Mutating an antibody Fv against Acetobacter 4-alpha-glucanotransferase

The target is 4-alpha-glucanotransferase from Acetobacter, and the sequence used here may be a single domain of the enzyme. The site consists of one face of a helix, the loop that follows it, and a second loop near the N-terminus.

Target sequence: MNVMWFMKTPSNQFMAPAAWPTTGVAMTTTHDLPTVAGWWLEMDNPAQHARNKEQAPTAARQNERNTLWSMLTAATSKEDPLPMPPVSPAGATTVVDTSIQAVASTPCPLVLVPMEDFLGMTEQPNVPGDQKEHPNWRNRYPIMVKEIVQNKDIARRIAIIEKARNVK

Starting Fv: VH: EVQLLESGGGLVQPGGSLRLSCAASGFTFDVKYMAWVRQAPGKGLEWVSLLYVKENAIYYADSVKGRFTISRDNSKNTLFLQMNRLRVEDTAVYFCVRRETYGGRPRYLWGRGTLVTVSS VL: DIQMTQSPSTLSASVGDRVTMTCRASQTIYNRLAWYQQKPGKAPKLLIYQATDLISGIPSRFSGSGSGTEFTLTISSLQPDDVATYYCQQYSGLRTFGLGTKVEIK

Here is the predicted structure of the unmutated complex.
């Protein structure tokens, strides 16, 4: 598995998508890792359990955000100047879209985008240690299954994948 | 046809201040960023500050952060650099740079530079 | 900051020679490299952006190549008008220049 969070150069920069392996599955995240939106908003910070979406990220996360954004714009834009990283919490949607585009543009034969990133979720619905046999399924996802086909964010993100894989 | 003209350079003592201006002569187009680049005598080039127009985002080199302020006057299409607490190592020719899109193509404009000398 | 290392610092060649100079980045800058030409007493002039894309009006004898951390500027047939110092500049992070390659005619 080739997960975006781990695809880094020796200098700790994100690998260009074109340099990813030609084997395996390309993924934005896994079930056990932060969602792209959650990570961008630092909802995964273990030292700050009560963070909300409107809080500014820590300086450390801001540096990490800049490192990710540098790769994302290389994969998705040829402009000079490069698109600036989103500063508002609402801009996490753009980071999700560009992450999906970047992962879809890799030479990996398979691309798997978790539903959590397709929905732009900020938290994983299944926390480690959930041992309830019959959890309320509404607590896992903010959208009903019937609505998935009609979801505009999902439709947009599917179109992003289709476009990126067709140019390869 | 379009020219950038820097002004406000000169001789100043360490600790002093100067304000550089950059005016465009001629018609301007879709401006993407404006910047200051400096070159110490006999040395290479250094980006001092950059202003992204769409985002209104500003960046400074570490060597000038907290001392220099980039700004613009949209009504007069003029770029400024306020330089405070000047040091001898700030001695350089300061170039104004503008990146525009014209007819769907990039256009990169550089002024002729203005000399700043910081010396006691 | 991303350091840019240019080599050689000085290059002497004859008119008509193929001239090659390199630029190395301390970390990947992807394809975000620009090449500038500067003649004494003049402002720098952008030749190439996006590592390979020639600016309109620049002679076709100039070409750029490379990606990641290693980049090359080539002049296929050196002309007297090409005597200058050449700088690479990255824009993947906070923009930085290399120290330049001075090109001279023998």

Binder residues are marked HC (heavy chain) or LC (light chain), and unmarked residues are the target's. Numbering runs sequentially along each chain, with no antibody scheme. All structures here are computed, and every binding outcome is a prediction from the modeled interface, not a measurement.

At the start, the LC covers the helix around S70 to A74 and the loop at Q13 to A16, while both chains meet the loop from K78 to M84. Each candidate is compared with the parent sequence, the best design up to that point.

1. LC R32L + LC I55L: predicted binding is reduced. In CDR-L1, LC R32 hydrogen-bonds to S70 and T73 and lies against A74 and L82. Leucine has no polar group and keeps only the A74 contact. The pose shifts, giving HC K32 and HC R99 salt bridges to D80 but breaking HC contacts with P81. Neither residue at LC 55 steadily touches the target, so losing the arginine is the likelier cause, though the pair is not separated.

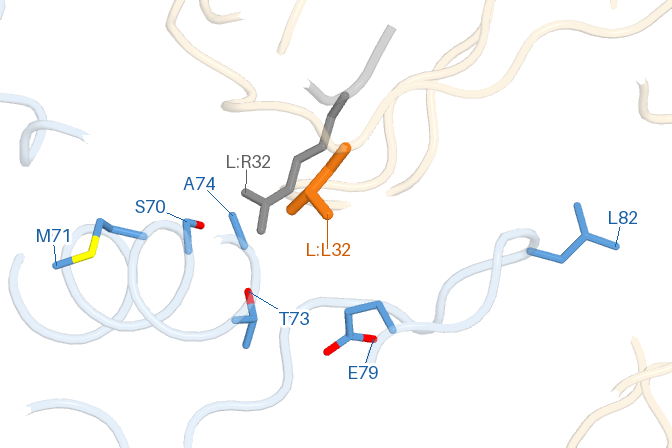
LC R32L beside S70, T73, A74 and L82, with the old side chain in gray, the new one in orange and target residues in blue. Only one of the repeated predictions is pictured each time, with dashes for its possible hydrogen bonds; the text goes by what most predictions agree on, which may be fewer bonds.

2. LC Y30V comes out far behind in the prediction. The CDR-L1 tyrosine hydrogen-bonds to the F14 backbone while resting against A16, S70, M71 and A74, linking the N-terminal loop to the helix. With valine, the complex cannot be modeled with confidence. A short side chain with no hydroxyl probably cannot span these two parts of the site.

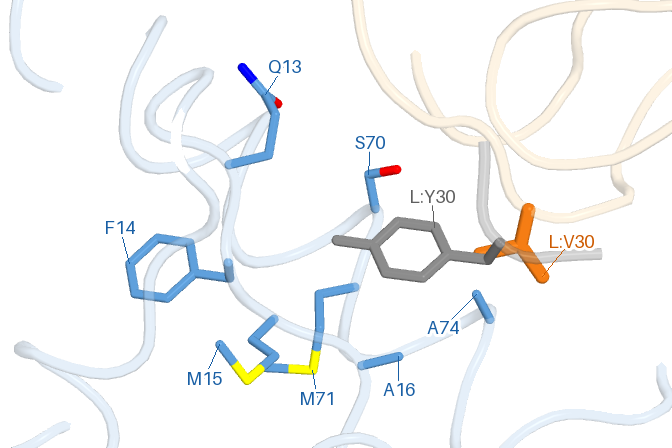
LC Y30V with F14, A16, S70, M71 and A74.

3. For HC Y52I + LC R32M, predicted affinity is much lower. In the parent, HC Y52 of CDR-H2 covers P81 and M84, and LC R32 bonds to the helix. No reliable binding arrangement emerges for the mutant. Methionine is long but lacks arginine's hydrogen-bond donors, and isoleucine lacks tyrosine's flat ring, so either could contribute.

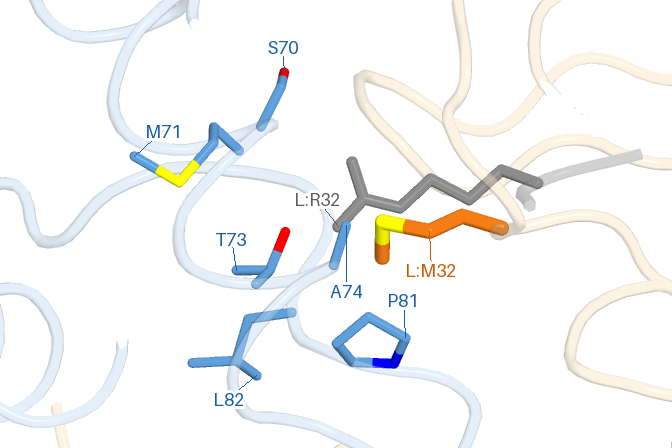
LC R32M near S70, T73, A74 and L82.

4. HC Y52M + LC S92N leaves predicted binding essentially unchanged. The methionine contacts L82 in place of P81 and M84. In CDR-L3, asparagine gives up the serine's hydrogen bond to S70 and only grazes S70 and L82. Hydrogen bonds from HC R99 to the D80 backbone and from LC R32 to S70 also go. The contacts do not explain why these losses cost so little, and the parent sequence stays.

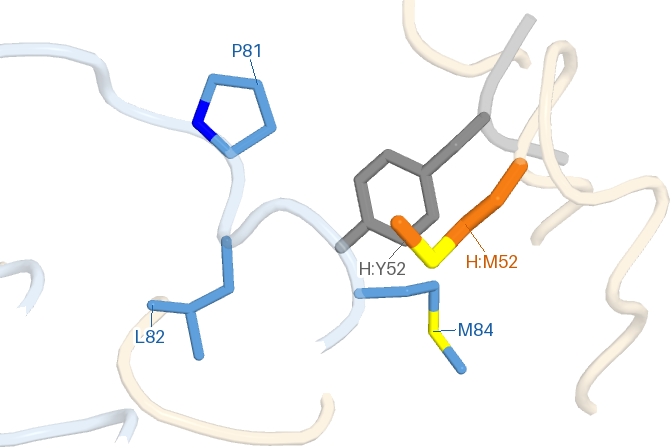
HC Y52M with P81, L82 and M84.

5. LC G93Y is predicted to be advantageous. Glycine at this CDR-L3 position makes no steady contact, whereas tyrosine reaches N66 on the helix, lying against it and forming a hydrogen bond. The pose adjusts as well. HC K32, HC Y33 and HC Y52 lose their packing against P81, but HC Y33 now bonds to D80, and HC Y52 bonds to the P81 backbone and meets P83. The added grip on the helix plausibly drives the gain. This candidate becomes the parent sequence.

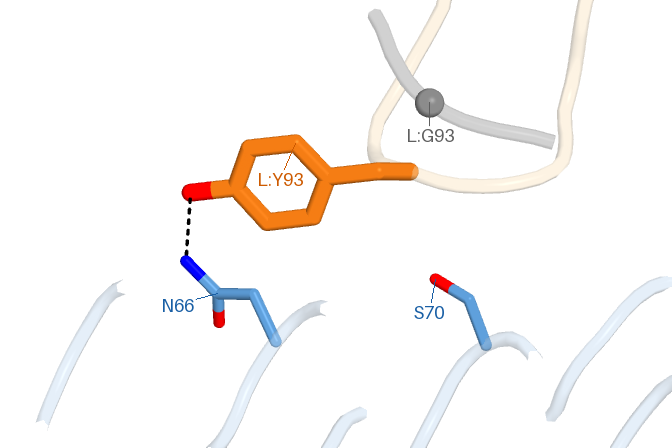
LC G93Y beside N66 and S70.

6. With HC Y59R, predicted affinity is lower. In the new parent, this CDR-H2 tyrosine rests against P83 and hydrogen-bonds to the M84 backbone. Arginine only brushes M84. The pose moves, restoring the earlier HC contacts with P81 while HC Y52 and HC E55 leave P83. A ring probably suits this nonpolar stretch better than a flexible, charged side chain.

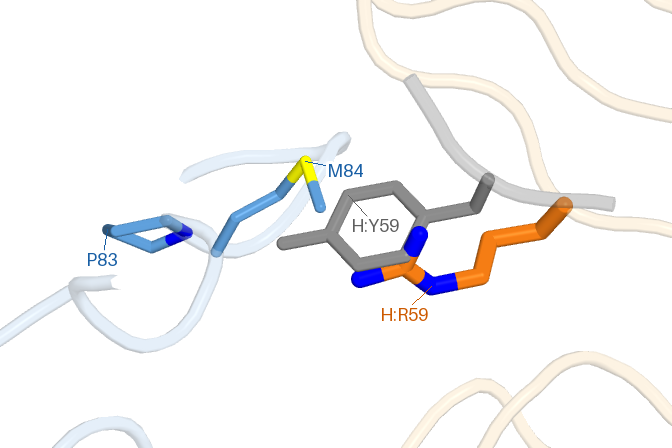
HC Y59R next to P83 and M84.

7. Predicted binding is improved by HC R99K + HC R105E, both in CDR-H3. HC R99 forms salt bridges with E79 and D80 in the parent, yet the lysine makes only marginal contact with D80. HC 105 has no steady contact before or after, and LC Q50 loses its packing against K78. These contacts do not account for the gain, and neither mutation can be credited alone. Both are carried into the parent sequence.

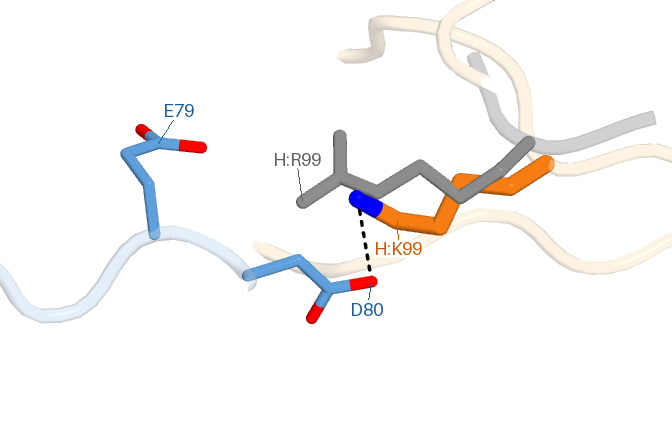
HC R99K near E79 and D80.

8. HC K99H + LC Y30M is predicted to be severely damaging. The model finds no dependable placement for the Fv. HC K99 has little direct contact to lose, whereas LC Y30 still joins the F14 backbone to the helix. Methionine offers nonpolar bulk without the ring or hydroxyl. Given the valine result, LC 30 is the main suspect, although the histidine may contribute.

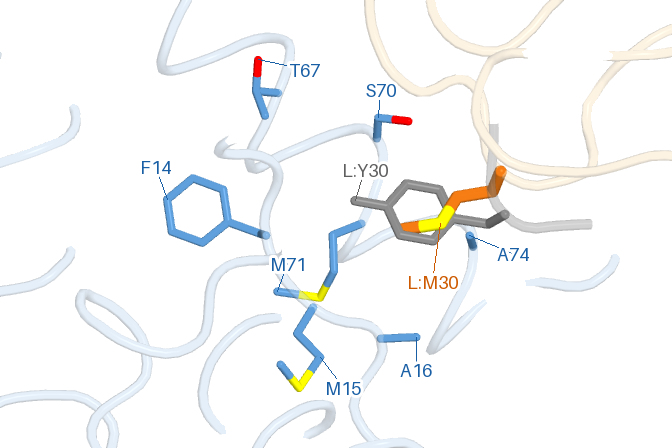
LC Y30M among F14, A16, S70, M71 and A74.

9. The reversion LC Y93G falls far behind in the prediction. Removing the side chain erases both the hydrogen bond and the packing at N66, and LC Q27 also leaves Q13. New contacts from HC Y52 to L82 and from LC R32 to A74 and the K78 backbone do not compensate. This single change confirms that the predictions favor tyrosine over glycine here, in a second background.

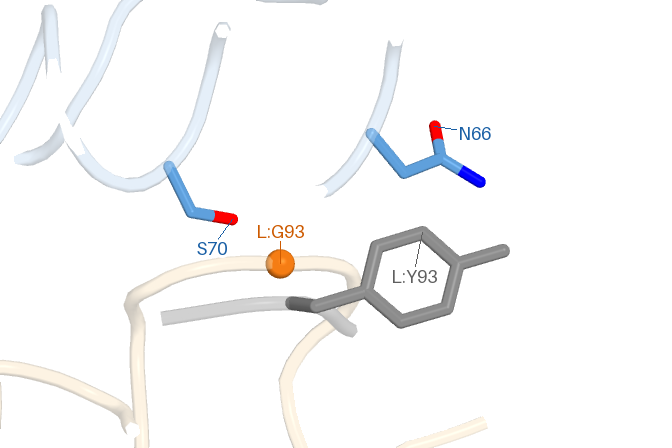
LC Y93G with N66 and S70.

10. HC Y33N + LC Y91I is predicted to be tolerated, about level with the parent sequence, which is retained. HC Y33 in CDR-H1 lies against D80, and LC Y91 in CDR-L3 against P81. Their smaller replacements make only faint contacts. In a shifted pose, HC Y52 takes up D80 and HC L50 meets P83, while HC Y108 loses its bond to D80 and HC E55 and HC A57 leave P83. The rearrangement may offset the loss of the rings.

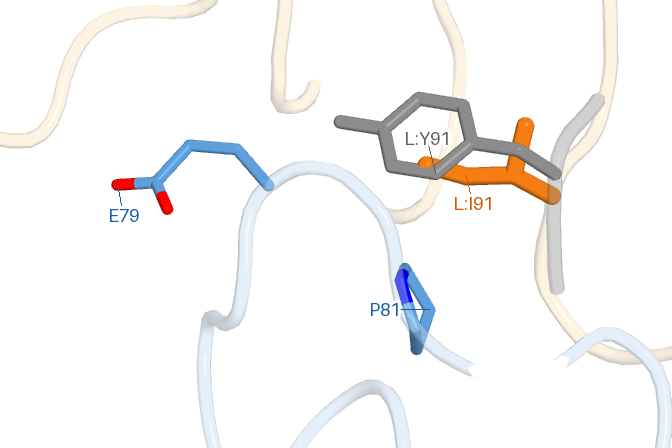
LC Y91I near E79 and P81, with the old binder overlaid on the new pose.

11. LC R32H sharply reduces predicted binding. In the current parent, the arginine hydrogen-bonds to the backbones of T73, S77 and E79, where the helix runs into the loop, and contacts P81. Histidine touches T73, A74 and P81 and bonds to the A74 backbone, but makes none of the original hydrogen bonds. Gains elsewhere, including LC Y30 against F14, do not make up for this. Arginine's reach and multiple donors appear to suit these backbone carbonyls.

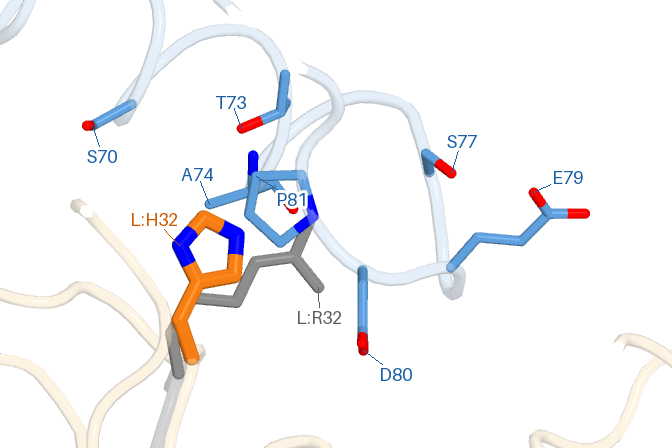
LC R32H with T73, A74, S77, E79 and P81.

12. LC N31I + LC Y91M comes out behind in the prediction. In CDR-L1, the isoleucine loses the asparagine's slight contact with A74. Methionine only skims D80 and P81, where the tyrosine sat against the proline, and LC Y49 gains hydrogen bonds to D80. Since LC Y91 was replaced without a net cost in candidate 10, loss of the ring is not a sufficient explanation, and the cause stays unresolved.

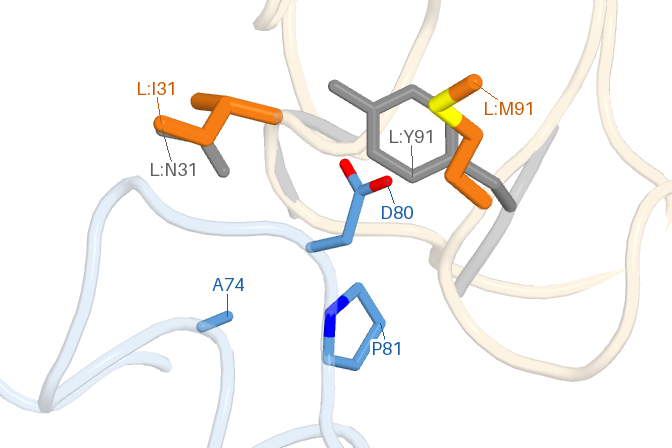
LC Y91M and LC N31I near A74, D80 and P81.

13. Predicted affinity is far lower for LC Y30N + LC S92R. Asparagine keeps none of the tyrosine's steady contacts with F14, A16 or the helix. At LC 92, a backbone hydrogen bond to S70 gives way to bonds with N66 and the M84 backbone. The pose shifts, bringing HC Y52 onto D80, P81 and L82 and parting LC Q27 from Q13. Loss of LC Y30 again seems the likeliest cause, though the arginine's own effect is unknown.

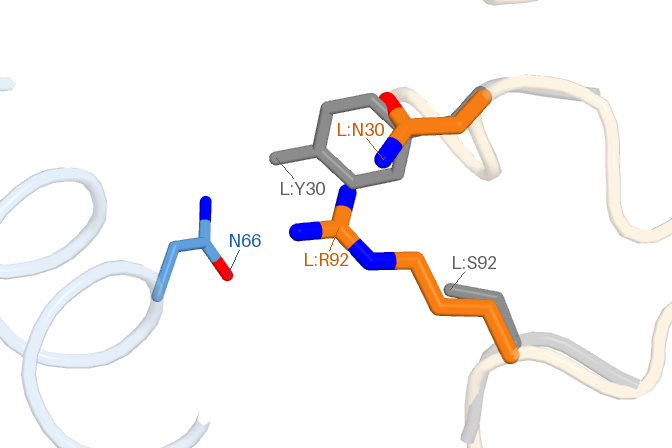
LC Y30N and LC S92R with N66, the old binder superimposed on the new pose.

14. LC Q50D is predicted to be damaging. Glutamine and aspartate at this CDR-L2 position both lie at the edge of contact with K78, and the added negative charge forms no salt bridge. The contacts offer no clear reason for the decline. In the parent, K78 already has an acidic partner in LC D53.

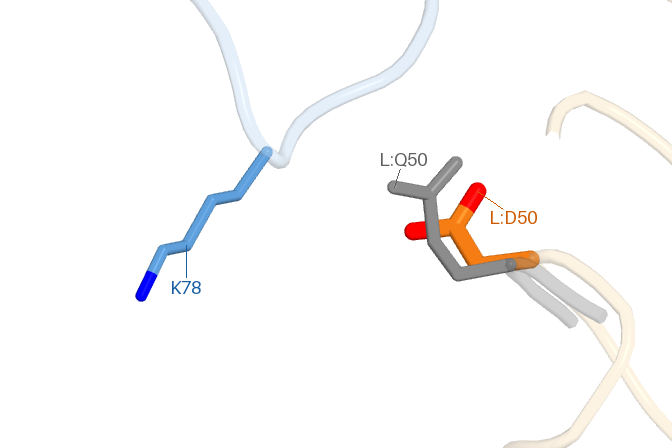
LC Q50D beside K78.

15. With LC Y30V + LC R32K, predicted binding is greatly reduced. The parent's contacts from LC Y30 to F14 and the helix, and from LC R32 to the T73, S77 and E79 backbones, give way to a complex too uncertain to interpret. Lysine keeps the positive charge but lacks arginine's broad hydrogen-bonding head. Valine alone was enough for a similar outcome in candidate 2, so the lysine cannot be judged separately.

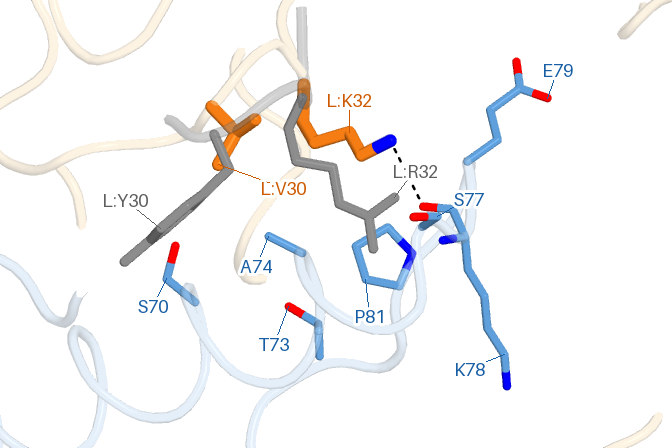
LC R32K and LC Y30V near S70, T73, A74, S77, E79 and P81.

The best design overall is candidate 7, which carries LC G93Y + HC R99K + HC R105E. Its predicted binding is far better than that of the starting Fv, and its modeled interface is moderately confident.

Final Fv: VH: EVQLLESGGGLVQPGGSLRLSCAASGFTFDVKYMAWVRQAPGKGLEWVSLLYVKENAIYYADSVKGRFTISRDNSKNTLFLQMNRLRVEDTAVYFCVRKETYGGEPRYLWGRGTLVTVSS VL: DIQMTQSPSTLSASVGDRVTMTCRASQTIYNRLAWYQQKPGKAPKLLIYQATDLISGIPSRFSGSGSGTEFTLTISSLQPDDVATYYCQQYSYLRTFGLGTKVEIK

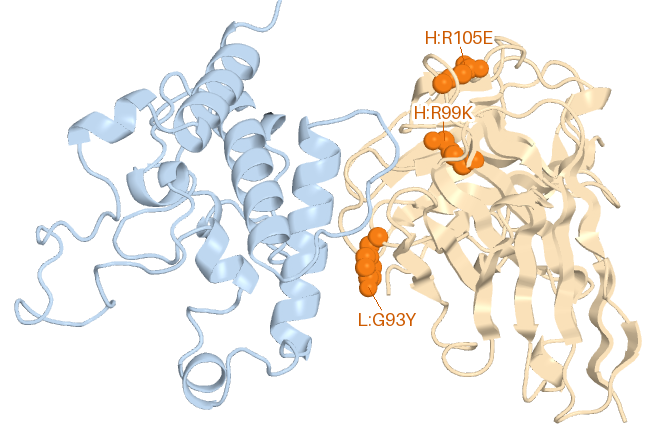
The final complex, with the target in pale blue, the binder in pale orange and side chains that differ from the start as orange spheres.

The predictions favor a binder anchored by three LC side chains: tyrosine at LC 30 to span the F14 backbone and the helix, arginine at LC 32 to bond to the backbone where the helix ends, and tyrosine at LC 93 to reach N66. A single substitution at any of them carries a large predicted cost. Around these anchors, the final model has HC Y52 along P81 and P83, HC Y108 bonded to D80, and salt bridges from HC K32 to E79 and from LC D53 to K78.

HC 33, HC 52, LC 91 and LC 92 look more flexible, each accepting a change in one paired candidate. HC K99 and HC E105 are favored together, for reasons the contacts do not reveal. The predictions argue against giving up the ring and hydroxyl at LC 30 or LC 93, shortening or neutralizing LC R32, and adding charge through HC Y59R or LC Q50D.